Biochemist: The site on this carbohydrate diacid regulator from Eubacteriales is a largely hydrophobic, helical surface with charged residues mixed in. How does a minibinder cover the greasy side chains while keeping the polar groups satisfied?

The target is: MGVKDQARSFKEAQVSLEVGKVFDTEKTIVRYDNLGIARLIYQLPTTLCEMFLREVFIKGSIDSLDKETLFTIQKFFENNLNVSETSRKLFVHRNTLVYRLEKIKKLTGLDLREFDHAIVFKVALMVKKYLTANPVKY

The starting binder, of 87 residues, is: SDDEEEERFLAALLALLKWLLRRVRRMARRRRKKNSEVAREMLSFLRNILRFFSNRKDDSDAAREVMRVAREIIDILEEILDDDDDS

Here is the predicted structure of the unmutated complex.
């Protein structure tokens, strides 16, 4: 999520700070480089965000993920989609983690063990966090 | 690891743009003029993406592919909006 960049403008730094505020809560430590895609998500129209979430997930499924499942997903991403490493970090047997990933696939239509699906899932989670942090503007 | 995180970044953005390309192609086929405001918002977003990558000296294959897809979407959207503005 970061970009090694030898030149950064003051304008880019200011935008990064505003984006960091939006994604500040409940995040793991966020490096400056990780704010790049979040900055772009900030510019995605709300209508597109809603359409994207509707098309990526089986209808209503993202809202049905409980806290333990979201924690499992987070750890899976943190450990580079590695089942063995993630099961160790979660203190569960490998078979238990596989079962959880299959449940996630059934609930969402996305198999996090497939790289393309995991990438789409991660984007969708970032989009949902953005929408939640910026509820409908009235 | 910084390079791996950057690659995941670009992959995620590319996935989003490919999804958007499919959506815009559908809009173009259906010729729905009621979607002009959404098309303008998409253009603003895509132009910001191109600006972001133009200001960077990232010439990786992934960055070039992001810009290529963004330009394709822009071309389609501008055609959609030109049909709307045929007044």
């Amino acid at each position: 999520m970061g970009v090694k960049d030898q030149a950064r403008s003051f304008k880019e730094a200011q935008v990064s700070l505003e984006v960091g505020k939006v994604f500040d809560t409940e995040k793991t430590i966020v490096r400056y480089d990780n704010l790049g895609i979040a900055r772009l998500i900030y510019q995605l129209p709300t209508t597109l965000c809603e359409m994207f979430l509707r098309e990526v997930f089986i209808k209503g499924s993202i809202d049905s993920l409980d806290k333990e499942t979201l924690f499992t997903i987070q750890k899976f991403f943190e450990n580079n989609l590695n089942v063995s490493e993630t099961s160790r970090k979660l203190f569960v047997h490998r078979n238990t983690l596989v079962y959880r990933l299959e449940k996630i696939k059934k609930l969402t239509g996305l198999d996090l063990r497939e790289f393309d699906h995991a990438i789409v899932f991660k984007v969708a989670l970032m989009v949902k966090k953005y929408l939640t942090a910026n509820p409908v503007k009235y | 690891s910084d390079d791996e995180e950057e690659e995941r970044f670009l992959a995620a953005l590319l996935a989003l743009l490919k999804w958007l390309l499919r959506r815009v192609r559908r809009m173009a086929r259906r010729r729905r003029k009621k979607n002009s405001e959404v098309a303008r918002e998409m253009l603003s977003f895509l132009r910001n993406i191109l600006r972001f990558f133009s200001n960077r000296k990232d010439d990786s294959d992934a960055a070039r592919e992001v810009m290529r897809v963004a330009r394709e979407i822009i071309d389609i959207l501008e055609e959609i909006l030109d049909d709307d503005d045929d007044s």

Structural biologist: It begins with its first two helices against the site. All the structures and binding effects here are predictions, not measurements, and may be mistaken.

Biochemist: The first trial is Phe9Leu/Trp19Lys/Phe52Trp. In binder helix 1, Phe9 rests on target Asn34 and Ile37, while Trp19 lies against target Met51, Phe52 and Glu55, hydrogen bonding to that glutamate. The binder's own Phe52, in helix 2, has no stable partner. What happens?

Structural biologist: The variant underperforms the start in silico and cannot be placed reliably on the target. Losing the aromatic rings in helix 1 may be responsible, but the three effects cannot be separated.

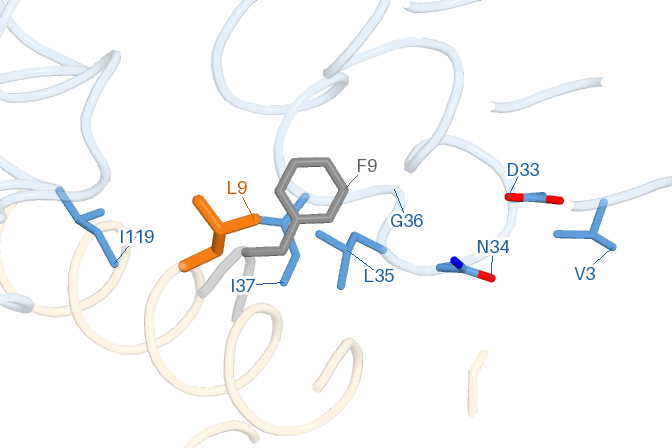
Phe9Leu is shown with the old side chain in gray, the new one in orange and target residues, including Asn34 and Ile37, in blue. Here and below, any dashes link polar atoms that lie close in one sampled model; the description keeps to bonds found in a majority of the models.

Biochemist: What about Asp2Ala? Near the start of helix 1, Asp2 forms a salt bridge with target Arg31.

Structural biologist: It is predicted to be harmless but no improvement, so it is not kept. The bridge goes, as does the hydrogen bond from binder Glu5 to target Asn34, while binder Ala11 meets target Phe115. Those polar links may be worth little, or the new contact may compensate.

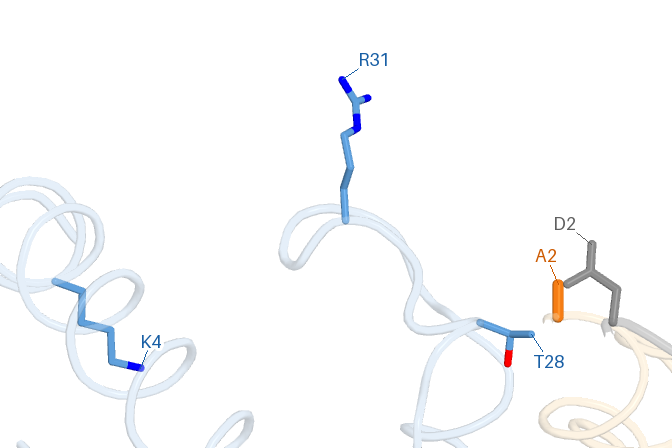
Asp2Ala is shown with target Lys4, Thr28 and Arg31.

Biochemist: In helix 2, Phe45 sits against target Gln43 and Leu44. How does Phe45Leu fare?

Structural biologist: It is less likely to bind, by the model, and has no dependable placement. Leucine is still hydrophobic, so this spot may need the reach and flat face of a ring.

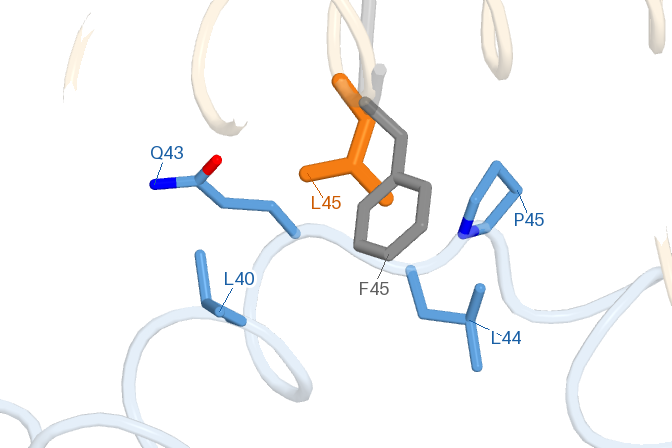
Phe45Leu is overlaid on the earlier design's pose, beside target Leu40, Gln43, Leu44 and Pro45.

Biochemist: And Glu6Tyr, at a helix 1 position with no lasting target contact?

Structural biologist: It comes out behind in the prediction, with its position on the target uncertain. The contacts do not explain why.

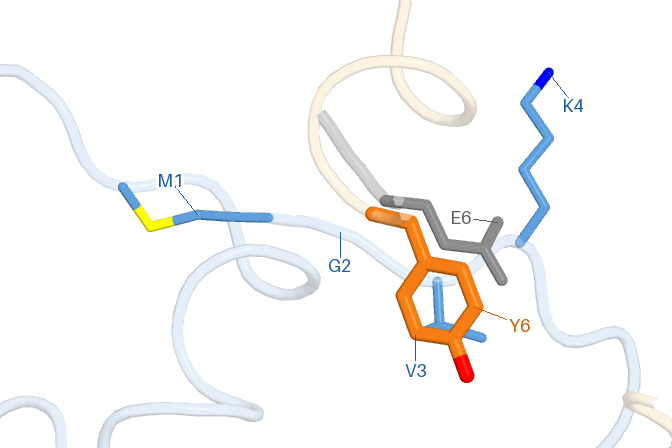
Glu6Tyr is overlaid on the earlier design's pose, near target Met1, Gly2, Val3 and Lys4.

Biochemist: Next is Glu5Phe/Glu6Ser/Phe45Met. Binder Glu5 hydrogen bonds to target Asn34, Glu6 lacks a partner, and Phe45 meets target Gln43 and Leu44.

Structural biologist: Together they are predicted to diminish binding, and no clear arrangement emerges. That fits a need for a ring at position 45, though either glutamate replacement could contribute.

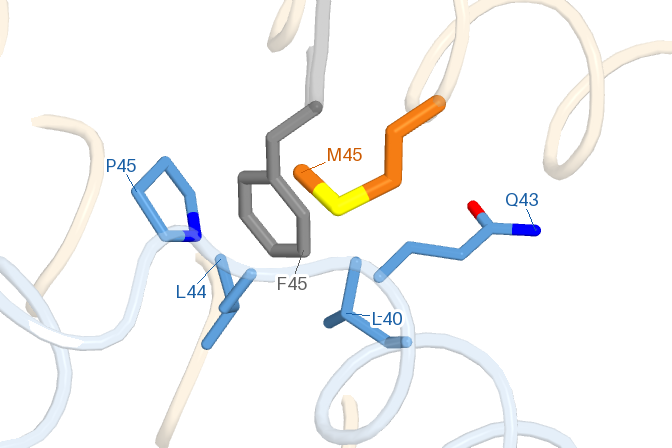
Phe45Met is shown with target Leu40, Gln43, Leu44 and Pro45.

Biochemist: Glu6Val/Arg8His/Leu20Ile lies wholly in helix 1. Besides the unpartnered Glu6, it changes Arg8, which hydrogen bonds to target Asn80, and Leu20, which grazes target Leu48.

Structural biologist: It comes out about level in the prediction, so the start remains the best design so far. The variant's placement is too uncertain to say what the new side chains do.

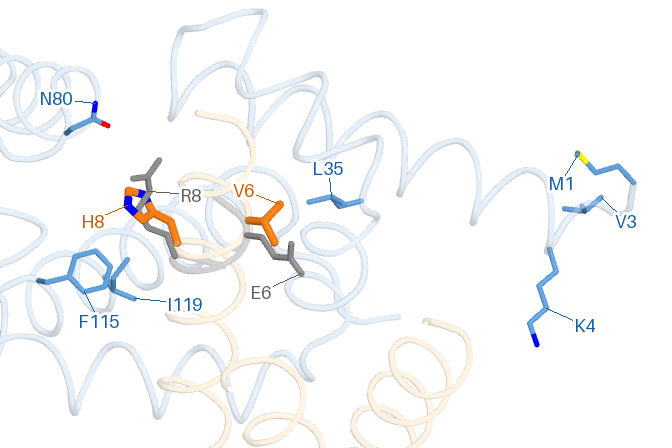
Arg8His and Glu6Val are shown with target residues including Val3, Asn80 and Phe115.

Biochemist: What does Phe45Tyr do, on the ring beside target Gln43 and Leu44?

Structural biologist: It is predicted to boost binding greatly, and is carried forward. Tyr45 hydrogen bonds to the backbone of target Leu40 and nestles against Leu40, Gln43, Leu44 and Pro45. Binder Leu10 also gains target Ile37, and binder Phe53 gains target Leu40. The hydroxyl probably anchors the ring, helping both helices settle.

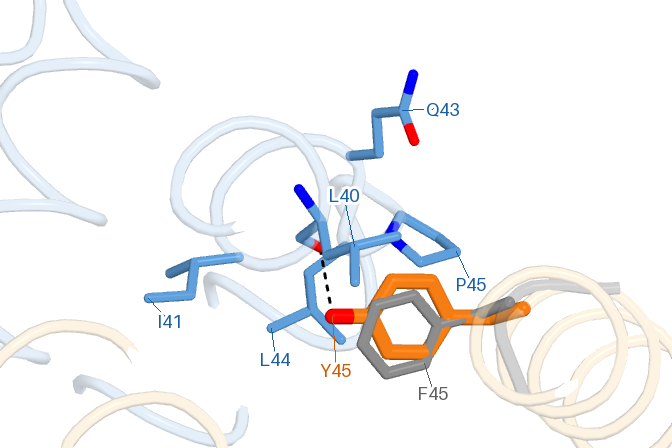
Phe45Tyr is shown with target Leu40, Ile41, Gln43, Leu44 and Pro45.

Biochemist: On that background comes Trp19Phe. The indole lies on target Met51, Phe52 and Glu55 and donates a hydrogen bond to Glu55.

Structural biologist: The replacement is predicted to be harmful. Phe19 touches target Phe52, Glu55 and Val56 but gives up Met51 and the hydrogen bond, so the indole's size and NH both plausibly matter. Elsewhere, binder Arg8 loses target Asn80, while binder Glu5 and Glu41 gain polar links to target Arg31 and Thr47, respectively.

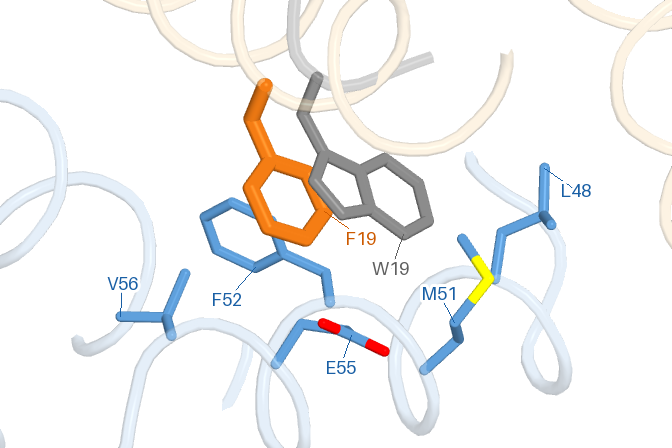
Trp19Phe is shown with target Met51, Phe52, Glu55 and Val56.

Biochemist: How about Asp2Ala/Leu13Val/Asp86Asn? Leu13, in helix 1, contacts target Ile37, Leu40 and Ile41. In this design neither Asp2 nor Asp86, in helix 3, engages the target consistently.

Structural biologist: Predicted binding hardly changes, and the set is not kept. Val13 reaches only target Ile41, and the other replacements stay unengaged. A shorter hydrophobic side chain seems tolerable here.

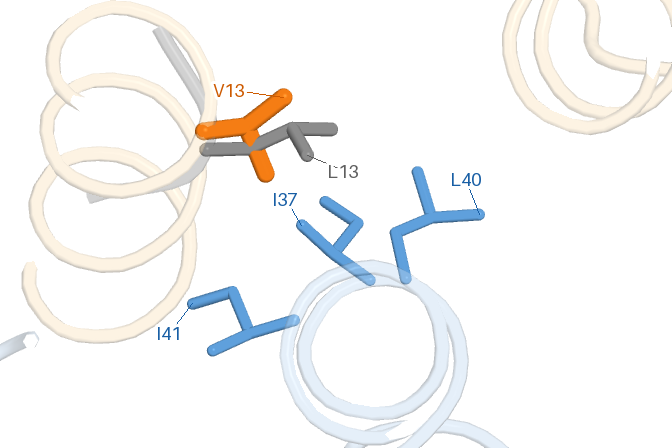
Leu13Val is shown with target Ile37, Leu40 and Ile41.

Biochemist: Binder Glu5 now just brushes target Asn34. What does Glu5Leu do?

Structural biologist: It underperforms in silico. Leu5 finds target Tyr32, but binder Phe53 parts from target Leu40. A contact gained at the edge may come at the expense of more central packing.

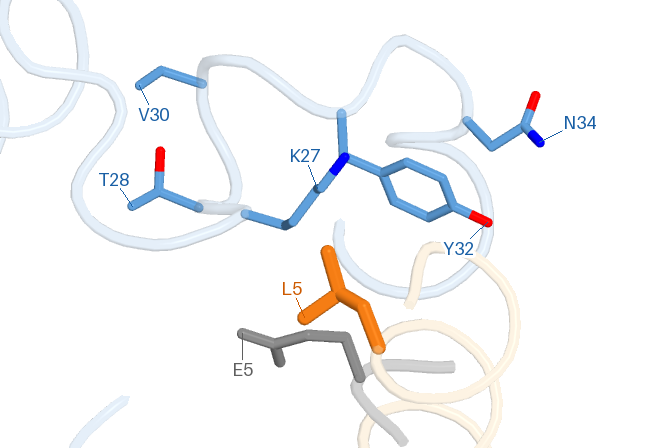
Glu5Leu is shown with target residues including Lys27, Tyr32 and Asn34.

Biochemist: Then Arg8Glu/Phe9Glu/Arg23Leu, all in helix 1. Arg8 hydrogen bonds to target Asn80, and Phe9 now covers target Ile37, Ala38 and Met126. Arg23 leans on target Met51 and forms a salt bridge with target Glu55.

Structural biologist: The combination comes out ahead in the prediction and becomes the best design so far. Glu8 forms a salt bridge with target Lys122, Glu9 still touches target Ile37 and Ala38, and Leu23 keeps target Met51 without the old bridge. The new charge pair may outweigh the losses, but no replacement is tested alone.

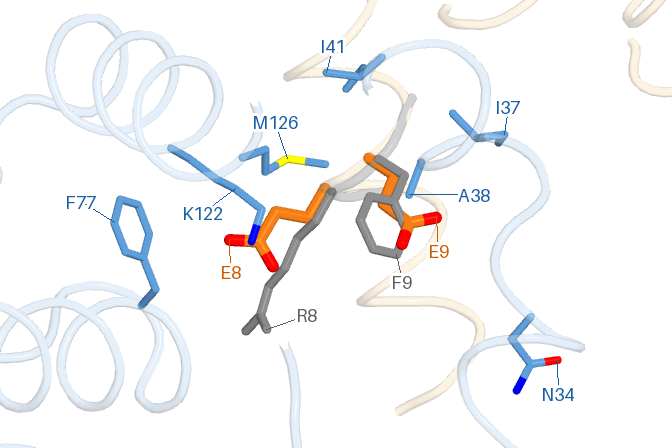
Phe9Glu and Arg8Glu are shown with target residues including Ile37, Ala38, Lys122 and Met126.

Biochemist: How does Trp19Phe fare in this setting? The tryptophan still has target Met51, Phe52 and Glu55, hydrogen bond included.

Structural biologist: Again the variant is less likely to bind, by the model. Phe19 stays against target Phe52 and Glu55 but loses Met51 and the hydrogen bond. The same losses on two backgrounds strengthen the case for the indole.

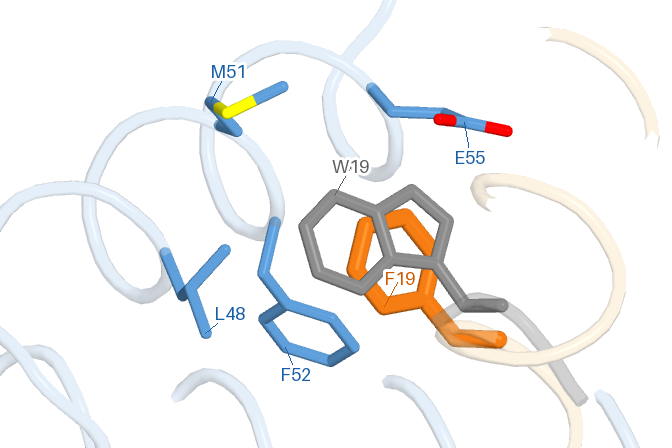
Trp19Phe is shown with target Leu48, Met51, Phe52 and Glu55.

Biochemist: In helix 2, Glu41 skims target Pro45 and Thr47. What about Glu41Trp?

Structural biologist: It is predicted to diminish binding sharply. Trp41 settles on target Pro45, the binder shifts, and binder Tyr45 loses its contact with that proline. The bulky ring probably competes for the surface the tyrosine uses.

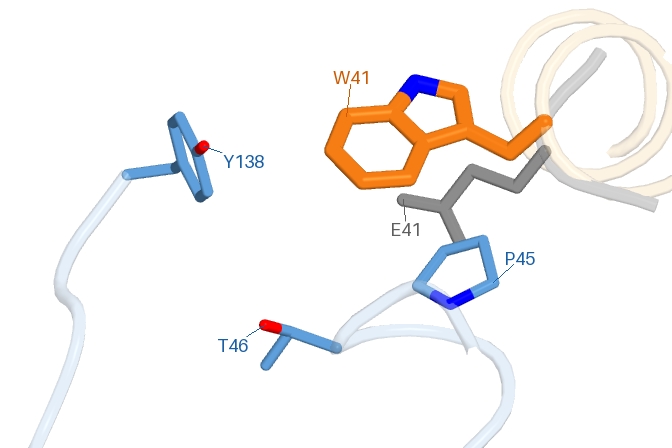
Glu41Trp is shown with the old binder overlaid on the new pose, near target Pro45, Thr46 and Tyr138.

Biochemist: In helix 1, Ala12 skims target Ile41, Ile119 and Val123. What about Ala12Met?

Structural biologist: It outperforms the best design so far in silico and is kept. Met12 lies against target Ile119, Lys122, Val123 and Met126. Its long, flexible, nonpolar side chain likely fills space that a methyl group leaves empty.

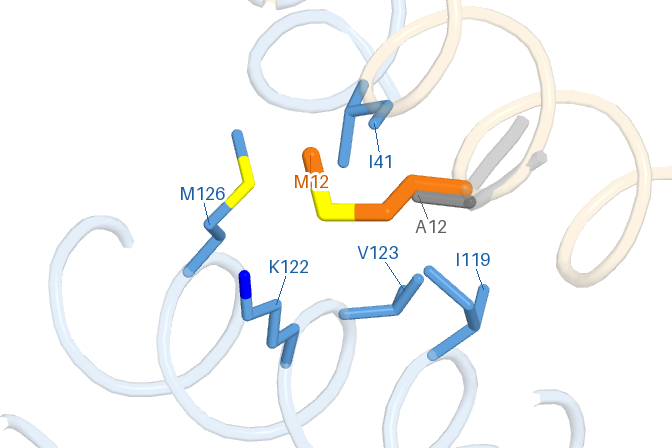
Ala12Met is shown with target Ile41, Ile119, Lys122, Val123 and Met126.

Biochemist: Next is Leu16Phe/Glu41His/Phe53Val. Leu16, in helix 1, sits among target Ile41, Leu44, Phe52 and Val123. In helix 2, Glu41 grazes target Pro45 and Phe53 rests on target Leu40.

Structural biologist: This set is predicted to be harmful. Phe16 loses target Ile41, His41 lies on target Pro45, and Val53 has no stable contact. Binder Glu6, Leu13 and Tyr45 also lose target Ile37, Leu40 and Pro45, respectively. Competition for the proline would echo Glu41Trp, but any of the three could be at fault.

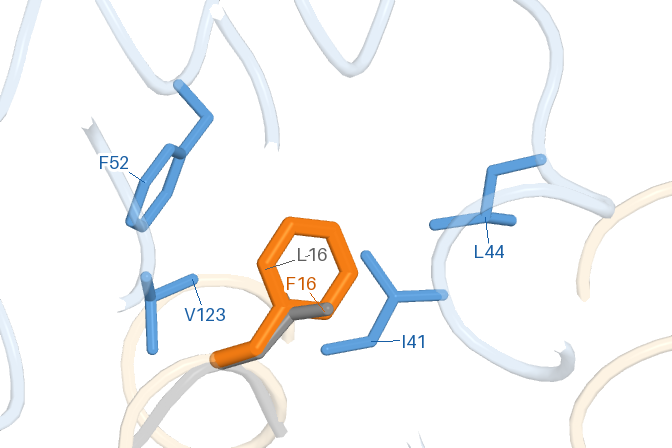
Leu16Phe is shown with target Ile41, Leu44, Phe52 and Val123.

Biochemist: And Leu13Val alone, where the leucine spans target Ile37, Leu40 and Ile41?

Structural biologist: It performs about equally in silico and is not adopted. Val13 holds target Leu40 and Ile41, so reaching Ile37 from here seems dispensable.

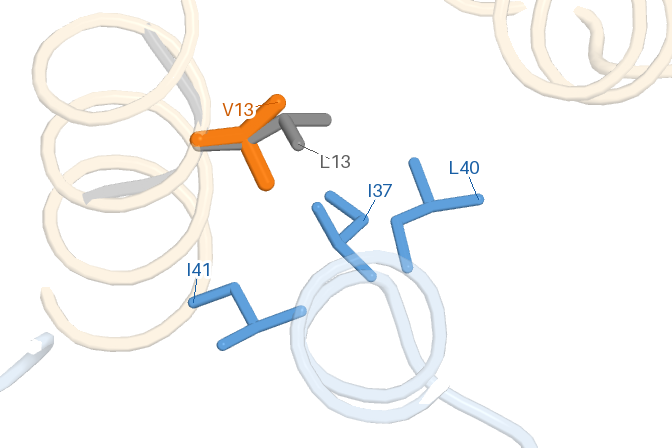
Leu13Val is shown beside target Ile37, Leu40 and Ile41.

Biochemist: Which design is best overall?

Structural biologist: The one carrying Arg8Glu/Phe9Glu/Ala12Met/Arg23Leu/Phe45Tyr. It comes out far ahead of the start in the prediction, with a confidently modelled interface.

Its sequence is: SDDEEEEEELAMLLALLKWLLRLVRRMARRRRKKNSEVAREMLSYLRNILRFFSNRKDDSDAAREVMRVAREIIDILEEILDDDDDS

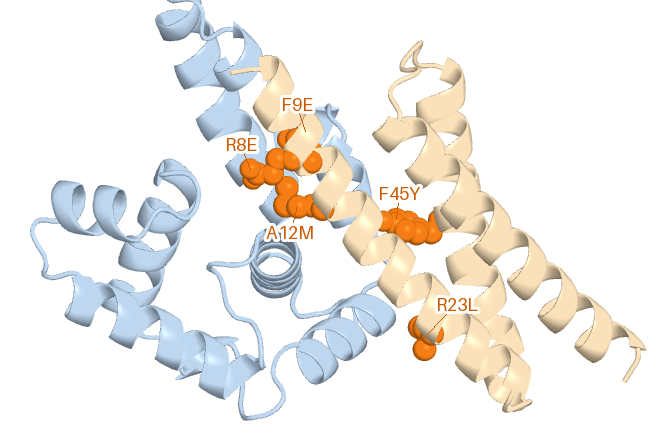
The whole final complex is shown with the target in pale blue, the binder in pale orange and the side chains that differ from the start as orange spheres.

Biochemist: So what does this target want from a binder?

Structural biologist: The predictions favor hydrophobic packing anchored by rings that also donate hydrogen bonds: binder Tyr45 to the backbone of target Leu40, and binder Trp19 to target Glu55. They favor methionine at binder position 12, reaching the target helix around Val123, with Leu16 packed nearby and either leucine or valine at 13. Binder Phe52 and Phe53 help cover target Leu40.

Around that core, the favored design pairs binder Glu8 with target Lys122 and binder Arg26 with target Glu55, though neither bridge is tested alone. The predictions argue against removing the ring at binder position 45, trading the indole at 19 for phenylalanine, or adding a bulky ring at 41. They also disfavor leucine at 5 and tyrosine at 6, so extra hydrophobic bulk seems useful only where it fills a gap without displacing existing contacts.